# Substitutions in a helical minibinder against a putative pre-16S rRNA nuclease

The surface that the binder covers on its target, a putative pre-16S rRNA nuclease from Candidatus Uhrbacteria, combines an edge of β-strands with an adjacent helical segment. The 86-residue minibinder lays its first helix mainly along the helical segment and its third mainly across the strands.

Target sequence: MKLLGIDYGEKHIGLALGETEVGMAAPWKTVENRDEIIGTVSEEEVGMIVVGLPLTLKGEEGPQAQEVRGFVEDLKKKITVPIETIDERLTSQLADRFAAAYGHQFDRDAVSAAAILQTFLDRKKV

Starting binder sequence: NEILDMLLDIRANKQKEYMKMAKENDDEDDEDEAILELIRAMKAELEEMLGRGVSPEDRKPIEFMLEMLERRERRIEERIRRRRAQ

Predicted complex (target, then binder):
């Protein structure tokens, strides 16, 4: 099953692709509008979306997390595939590894999306 | 995740080589050509690994990385063609 990882931001949205059977994610691209997400889901035959949830240092949902939840609800109106969130605090070590491997080929948002998606894959692989 | 770590290390090492070469470039075409060289070097290493034979477990992750590199290569080549066509 193909997965789409998302690092949502107001101006820039980072995208990553991954596969459950492979257990790997990679940066895909950075986009500026939400319509490109819908196009990517169709073109890549994505079966699930994973969105990073930017909790505060104390683990609380602040303004940024609320913005992400609004984005997720809006996306659900246009897409039928499951959408899950994952706590971005869990991604820090993978984010460093992915930045070292990809950071001059991809924008930071896409690299972050790959770390988000890889964290999800690692936690679901039992 | 031994194969993930190995693939990320290969990419990180190749990216360091790219940074040394690209440090003095200020032209978008020169930078894109350096990235293409990097991608092709990474692809060659992964293709050699597959050619030597790998476990079934390692084959899928390597093929996934190759596909992502090929997609990136095509996008950069198209960007260069568009720039040169204007």
């Amino acid at each position: 099953m193909k997965l789409l990882g998302i690092d949502y931001g107001e101006k820039h949205i980072g995208l990553a692709l991954g596969e459950t059977e492979v257990g790997m994610a990679a940066p895909w691209k950075t986009v500026e509008n939400r319509d490109e997400i819908i196009g990517t889901v169709s073109e890549e035959e994505v079966g699930m979306i994973v969105v990073g949830l930017p909790l505060t240092l104390k683990g609380e949902e602040g303004p940024q997390a609320q913005e992400v939840r609004g984005f997720v609800e809006d996306l659900k109106k246009k897409i039928t595939v499951p959408i899950e969130t994952i706590d971005e605090r869990l991604t820090s070590q993978l984010a460093d590894r992915f930045a070292a491997a990809y950071g001059h080929q991809f924008d930071r948002d896409a690299v972050s999306a790959a770390a988000i998606l890889q964290t999800f894959l690692d936690r679901k692989k039992v | 995740n031994e194969i993930l770590d190995m693939l990320l290390d290969i990419r990180a090492n190749k990216q360091k080589e790219y940074m040394k070469m690209a440090k003095e470039n200020d032209d978008e075409d020169d930078e894109d050509e350096a990235i293409l060289e990097l991608i092709r070097a990474m692809k060659a290493e992964l293709e050699e690994m597959l050619g030597r034979g790998v476990s079934p477990e390692d084959r899928k992750p390597i093929e996934f990385m190759l596909e992502m590199l090929e997609r990136r290569e095509r996008r950069i080549e198209e960007r260069i063609r568009r720039r040169r066509a204007q």

All structures and binding effects here are model predictions, not experimental findings. Each variant is made from the current lead, initially the starting design, and its substitutions are carried forward only if predicted binding improves.

## 1. R11F/I35N

Against the starting design, R11F/I35N is predicted to bind better, and it becomes the current lead. In binder helix 1, F11 keeps the arginine's packing on target A101 and Y102 but gives up a hydrogen bond to Q105. In helix 2, N35 grazes target H104 and Q105, where isoleucine had no stable contact. An aromatic ring plausibly suits the alanine and tyrosine surface, although neither substitution can be credited alone.

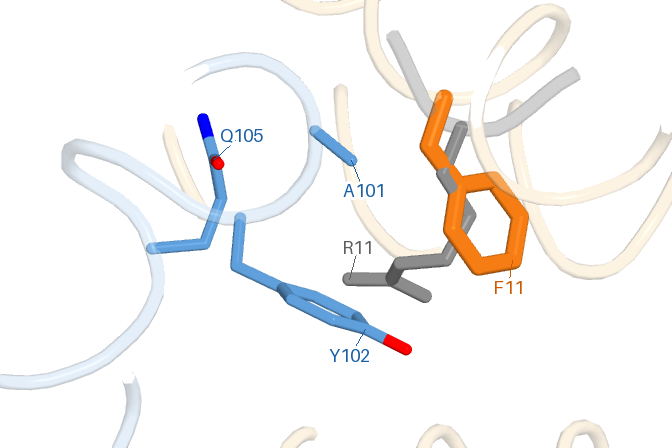
Binder R11F beside target A101, Y102 and Q105, with the old side chain gray, the new one orange and target residues blue. Dashes in these pictures mark polar contacts in a single prediction; a bond that most other predictions lack is treated as absent in the text.

## 2. L8R

With L8R, predicted binding weakens sharply. Binder L8, in helix 1, rests against target R97, F98, A101 and Y102, whereas the arginine variant cannot be placed with confidence. A positive charge is probably ill suited to a largely nonpolar site bordered by another arginine.

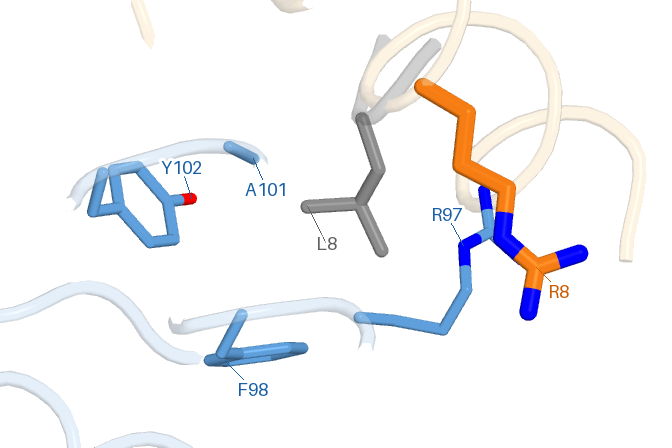
L8R, laid onto the earlier pose, with target R97, F98, A101 and Y102.

## 3. L8W/K60M

The computed effect of L8W/K60M is strongly unfavorable. The binder adopts a different pose, with W8 leaving the leucine's site for target L17, G18 and E19. Binder position 60, in helix 3, moves from the fringe of target E21 and V22 to that of A100 and A101. The bulky indole may disfavor the original arrangement, but K60M could also contribute.

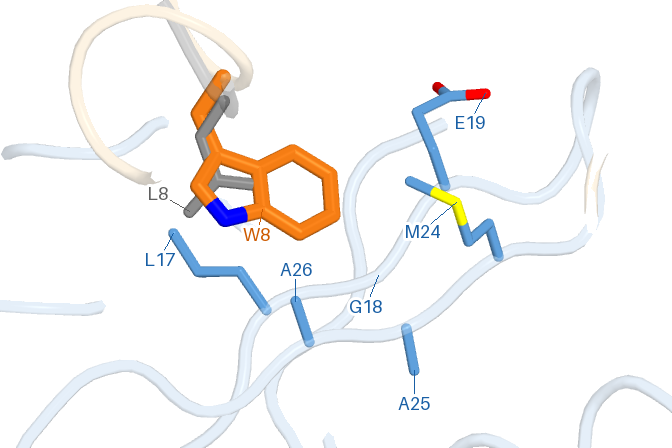
L8W with target L17–E19 and M24–A26, the old binder laid onto the new pose.

## 4. L4V/R71F

With L4V/R71F introduced, predicted affinity falls. In binder helix 1, the shorter V4 still reaches target M24 but no longer Q118. In helix 3, F71 lies against target W28 and K29, keeping the arginine's tryptophan contact but forfeiting its salt bridge to E44. Binder R75 also loses its hydrogen bond to the W28 backbone. Any of these losses could matter.

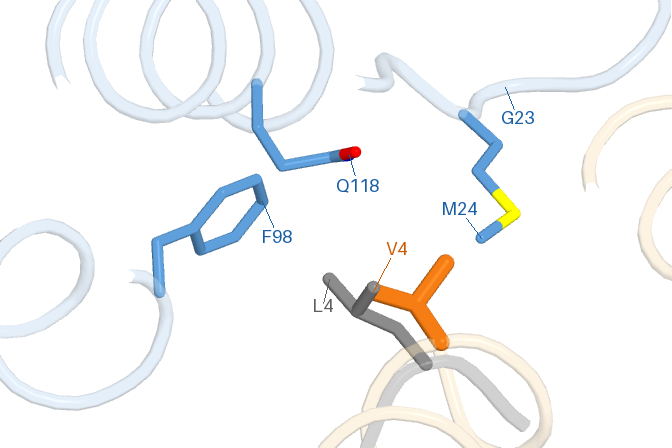
L4V with target G23, M24, F98 and Q118.

## 5. P61R

The binder with P61R matches the current lead in predicted binding. Like the proline, this helix 3 arginine contacts target V22 and M24, and it adds a hydrogen bond to the V22 backbone. Binder L4, L7 and M65 lose contact with M24, which may cancel the gain.

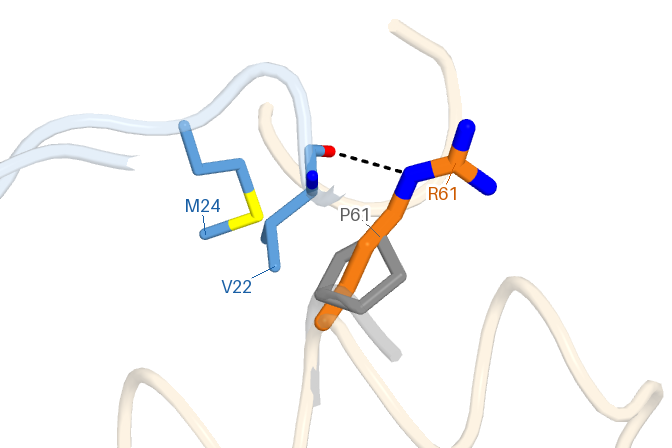
P61R with target V22 and M24.

## 6. K60R/F64M

Compared with the current lead, K60R/F64M is predicted to bind worse. Binder F64, in helix 3, spreads over target G18, E19, V22, M24, A25 and A26, whereas methionine retains only V22, M24 and A25. Binder R60 forms a new salt bridge to target E19, which apparently cannot compensate for losing the broad, flat ring.

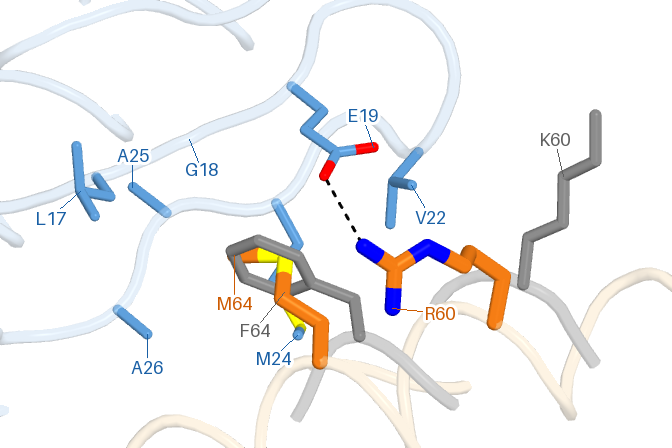
F64M and K60R with target L17–E19, V22 and M24–A26.

## 7. L38Y

With L38Y, modelled binding holds steady. Leucine and tyrosine at this helix 2 position both lean on target Q105, and binder Q15 gains contacts with target Y102 and H104. The larger ring finds no additional partner, which may explain the lack of benefit.

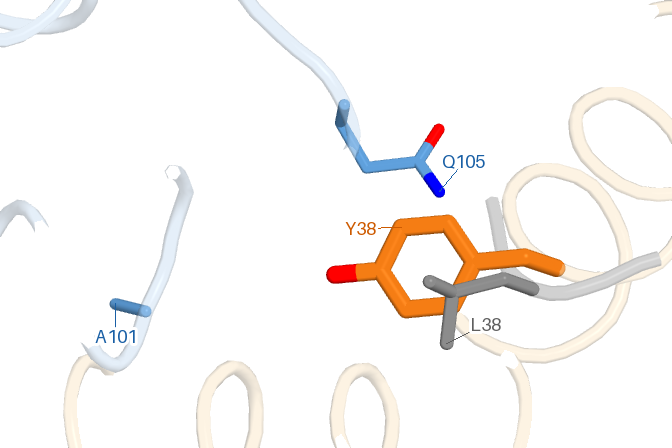
L38Y with target A101 and Q105.

## 8. K60R

K60R alone has essentially no predicted effect. Binder K60 only skirts target E21 and V22, and arginine stays similarly peripheral, approaching E19 without the salt bridge seen in variant 6. This points to F64M as the likely cause of that variant's decline.

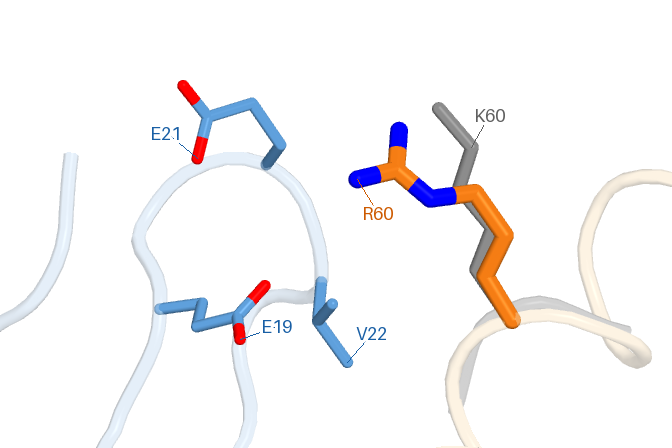
K60R with target E19, E21 and V22.

## 9. L8W

With L8W introduced alone, computed affinity drops, though less than in variant 3. Binder W8 stays in the leucine's site, losing target A101 but reaching L94 and Q118 and hydrogen bonding to Y102. Meanwhile, binder L4 loses target Q118 and binder P61 loses target M24. The indole may gain its contacts by disturbing the fit around it.

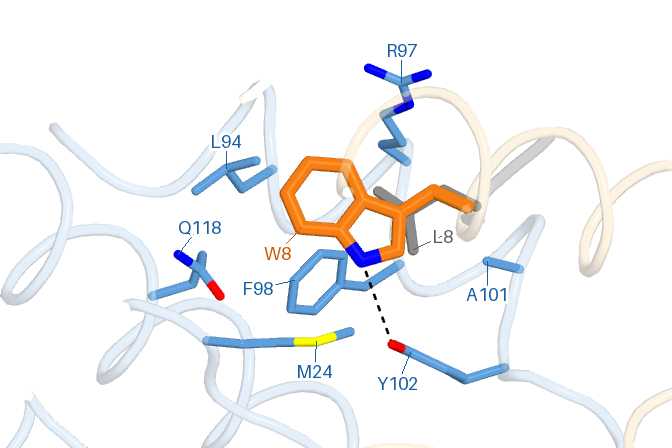
L8W with target M24, L94, R97, F98, A101, Y102 and Q118.

## 10. F64G/M68A

The binder with F64G/M68A is predicted to fall far short of the current lead, and no reliable pose emerges. Binder F64 and M68, a turn apart in helix 3, together cover the target's strands, with M68 on L17, A26 and W28. Truncating both removes much nonpolar surface, and glycine may also destabilize the helix.

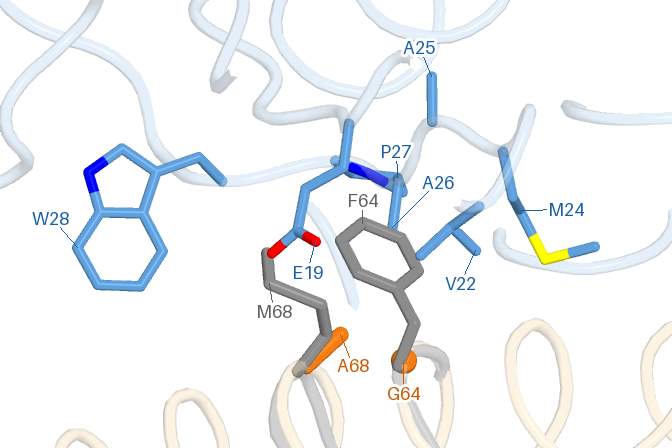
F64G and M68A, laid onto the earlier pose, with target E19, V22 and M24–W28.

## 11. Q15S

Set against the current lead, Q15S is predicted to bind about equally well. Binder Q15, in helix 1, touches target G103 and hydrogen bonds to its backbone. Serine bonds instead to Q105 and the A101 backbone, so one polar arrangement seems to stand in for another.

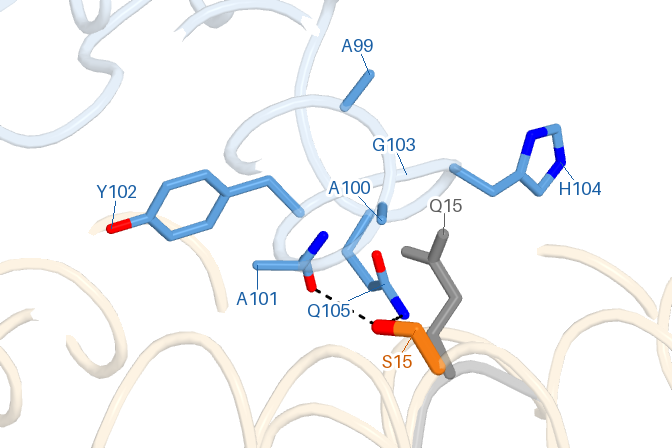
Q15S with target A99–Q105.

## 12. F64H/R71I

With F64H/R71I, expected binding weakens greatly. Binder H64 only brushes target V22, M24 and A26, suggesting that a smaller, polar ring cannot replace phenylalanine. Binder I71 keeps the contact with target W28 but cannot pair with E44, and binder M68 loses target L17. The two substitutions may share responsibility.

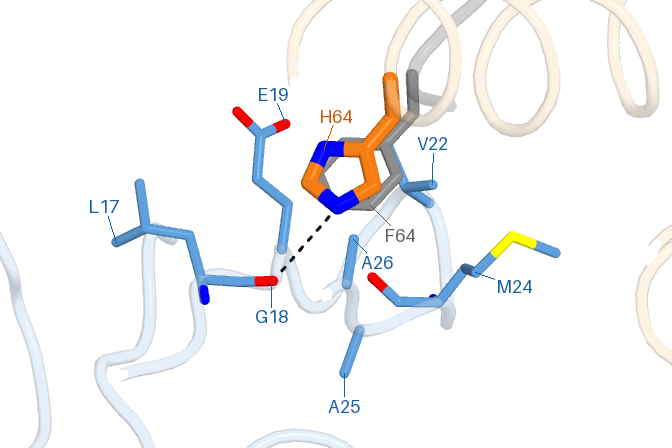
F64H with target L17–E19, V22 and M24–A26.

## 13. L8F

The modelled effect of L8F is unfavorable. Phenylalanine contacts the same target residues as leucine (R97, F98, A101 and Y102), although binder D5 loses a backbone hydrogen bond with R97. The contacts explain little here, but together with L8W the result suggests that leucine's shape fits better than an aromatic ring.

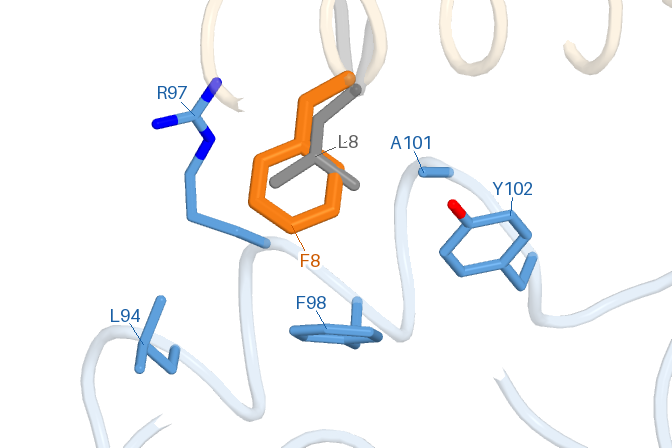
L8F with target L94, R97, F98, A101 and Y102.

## 14. F64I

With F64I introduced, predicted affinity falls steeply. Isoleucine keeps only target V22 and M24 from the phenylalanine's footprint. Binder M68 shifts from target L17 and W28 toward F106, and binder R75 no longer rests on W28. Hydrophobicity alone thus appears insufficient, as the ring may also seat the rest of helix 3.

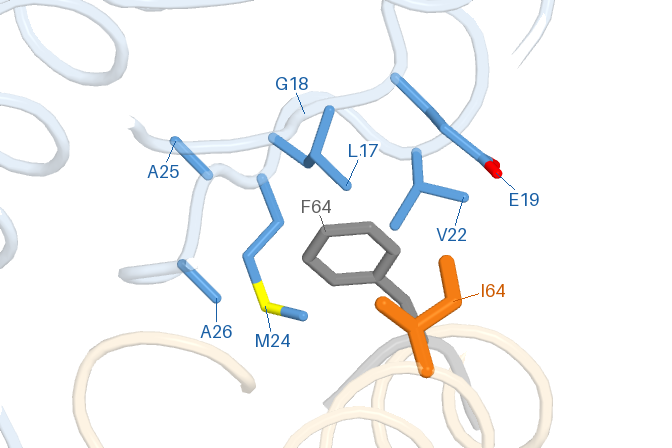
F64I with target L17–E19, V22 and M24–A26.

## 15. N35P

The binder with N35P is on a par with the current lead in computed binding. Both residues make only glancing contact with target H104 and Q105. This tolerance hints that F11 mattered more in variant 1, although removing isoleucine could itself have helped.

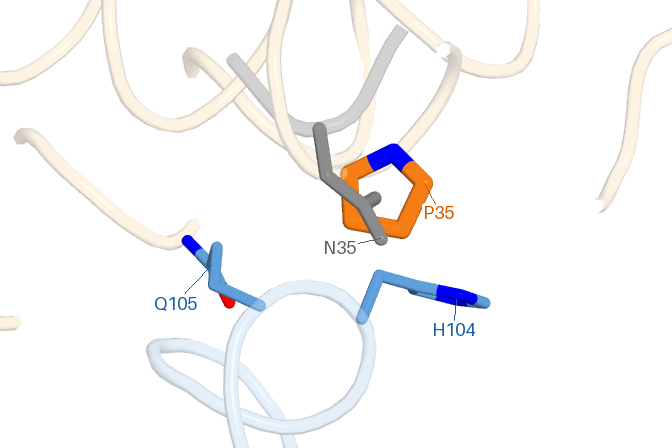
N35P with target H104 and Q105.

## 16. L38M

Relative to the current lead, L38M is predicted to bind equivalently. Methionine preserves the contact with target Q105, while minor contacts elsewhere are exchanged. As with tyrosine, binder position 38 seems indifferent to which sizeable side chain meets this glutamine.

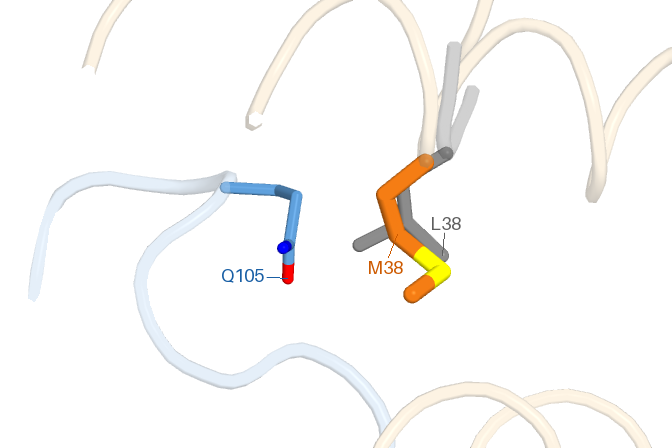
L38M with target Q105.

## 17. Q15A/P61G

With Q15A/P61G, predicted binding is about unchanged. Binder A15 gives up the hydrogen bond to the target G103 backbone, and binder G61 retains little contact with target V22 and M24. Since both can be trimmed together, neither original side chain appears essential.

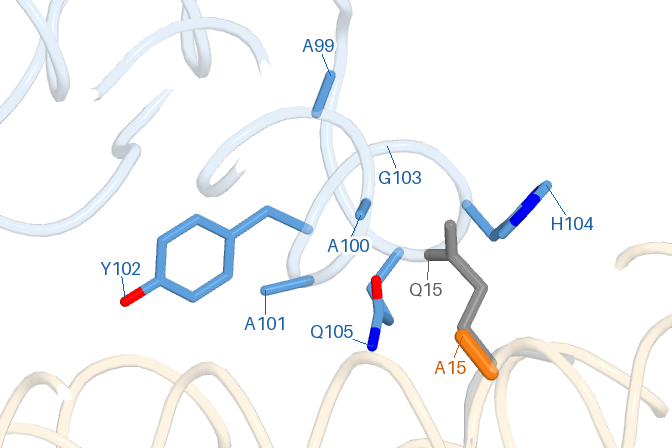
Q15A with target A99–Q105.

## 18. L69K

The predicted effect of L69K is favorable, and the variant becomes the current lead. In binder helix 3, L69 lies against target F106, whereas lysine leaves it and only skims Y102. Elsewhere, binder N35 gains a hydrogen bond to target Q105, binder I3 replaces L7 on target M24, and binder M65 loses target A26 and Y102. Lysine may suit a partly exposed position, but the contacts offer no clear explanation.

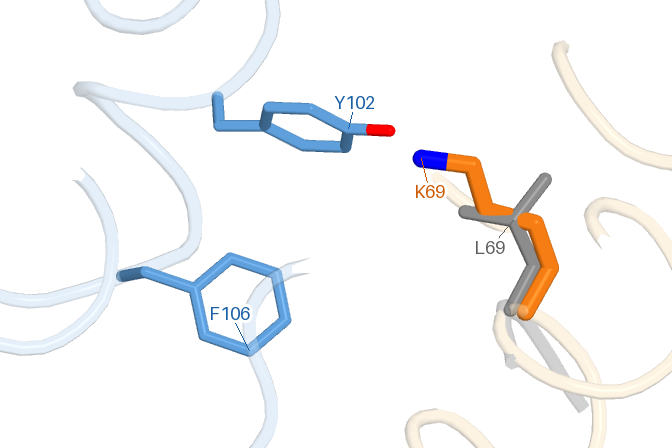
L69K with target Y102 and F106.

## The final design and what the target favors

The best design overall carries R11F/I35N/L69K. It is predicted to bind better than the starting design, with a confidently modelled interface.

Final binder sequence: NEILDMLLDIFANKQKEYMKMAKENDDEDDEDEANLELIRAMKAELEEMLGRGVSPEDRKPIEFMLEMKERRERRIEERIRRRRAQ

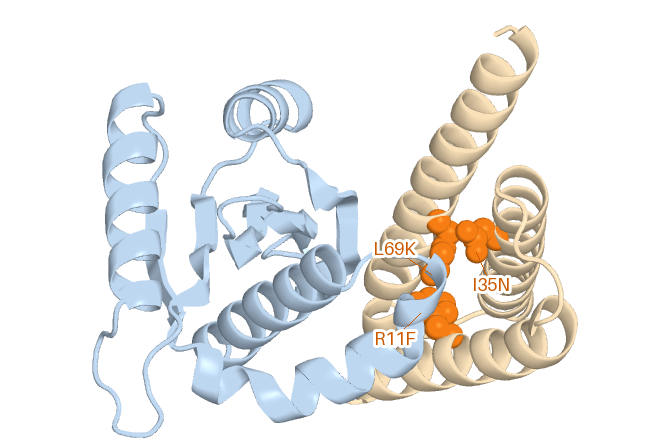
The final complex, with the target pale blue, the binder pale orange and side chains that differ from the start as orange spheres.

The predictions favor two nonpolar anchors of specific shape. Binder position 8 prefers leucine against target R97, F98, A101 and Y102, while position 64 prefers phenylalanine across the strands around target M24. Binder F11, L4 and M68 extend these patches, although they change only in paired substitutions. Around them, binder D5 and D9 form salt bridges with target R97, and binder R71 with target E44. The first two are untested, and both variants lacking R71 fare worse but carry a second change.

Binder positions 15, 35, 38, 60 and 61 tolerate replacement without predicted gain, and position 69 favors lysine over leucine. The models argue against arginine or aromatic bulk at position 8, and against smaller, polar or nonaromatic side chains at position 64.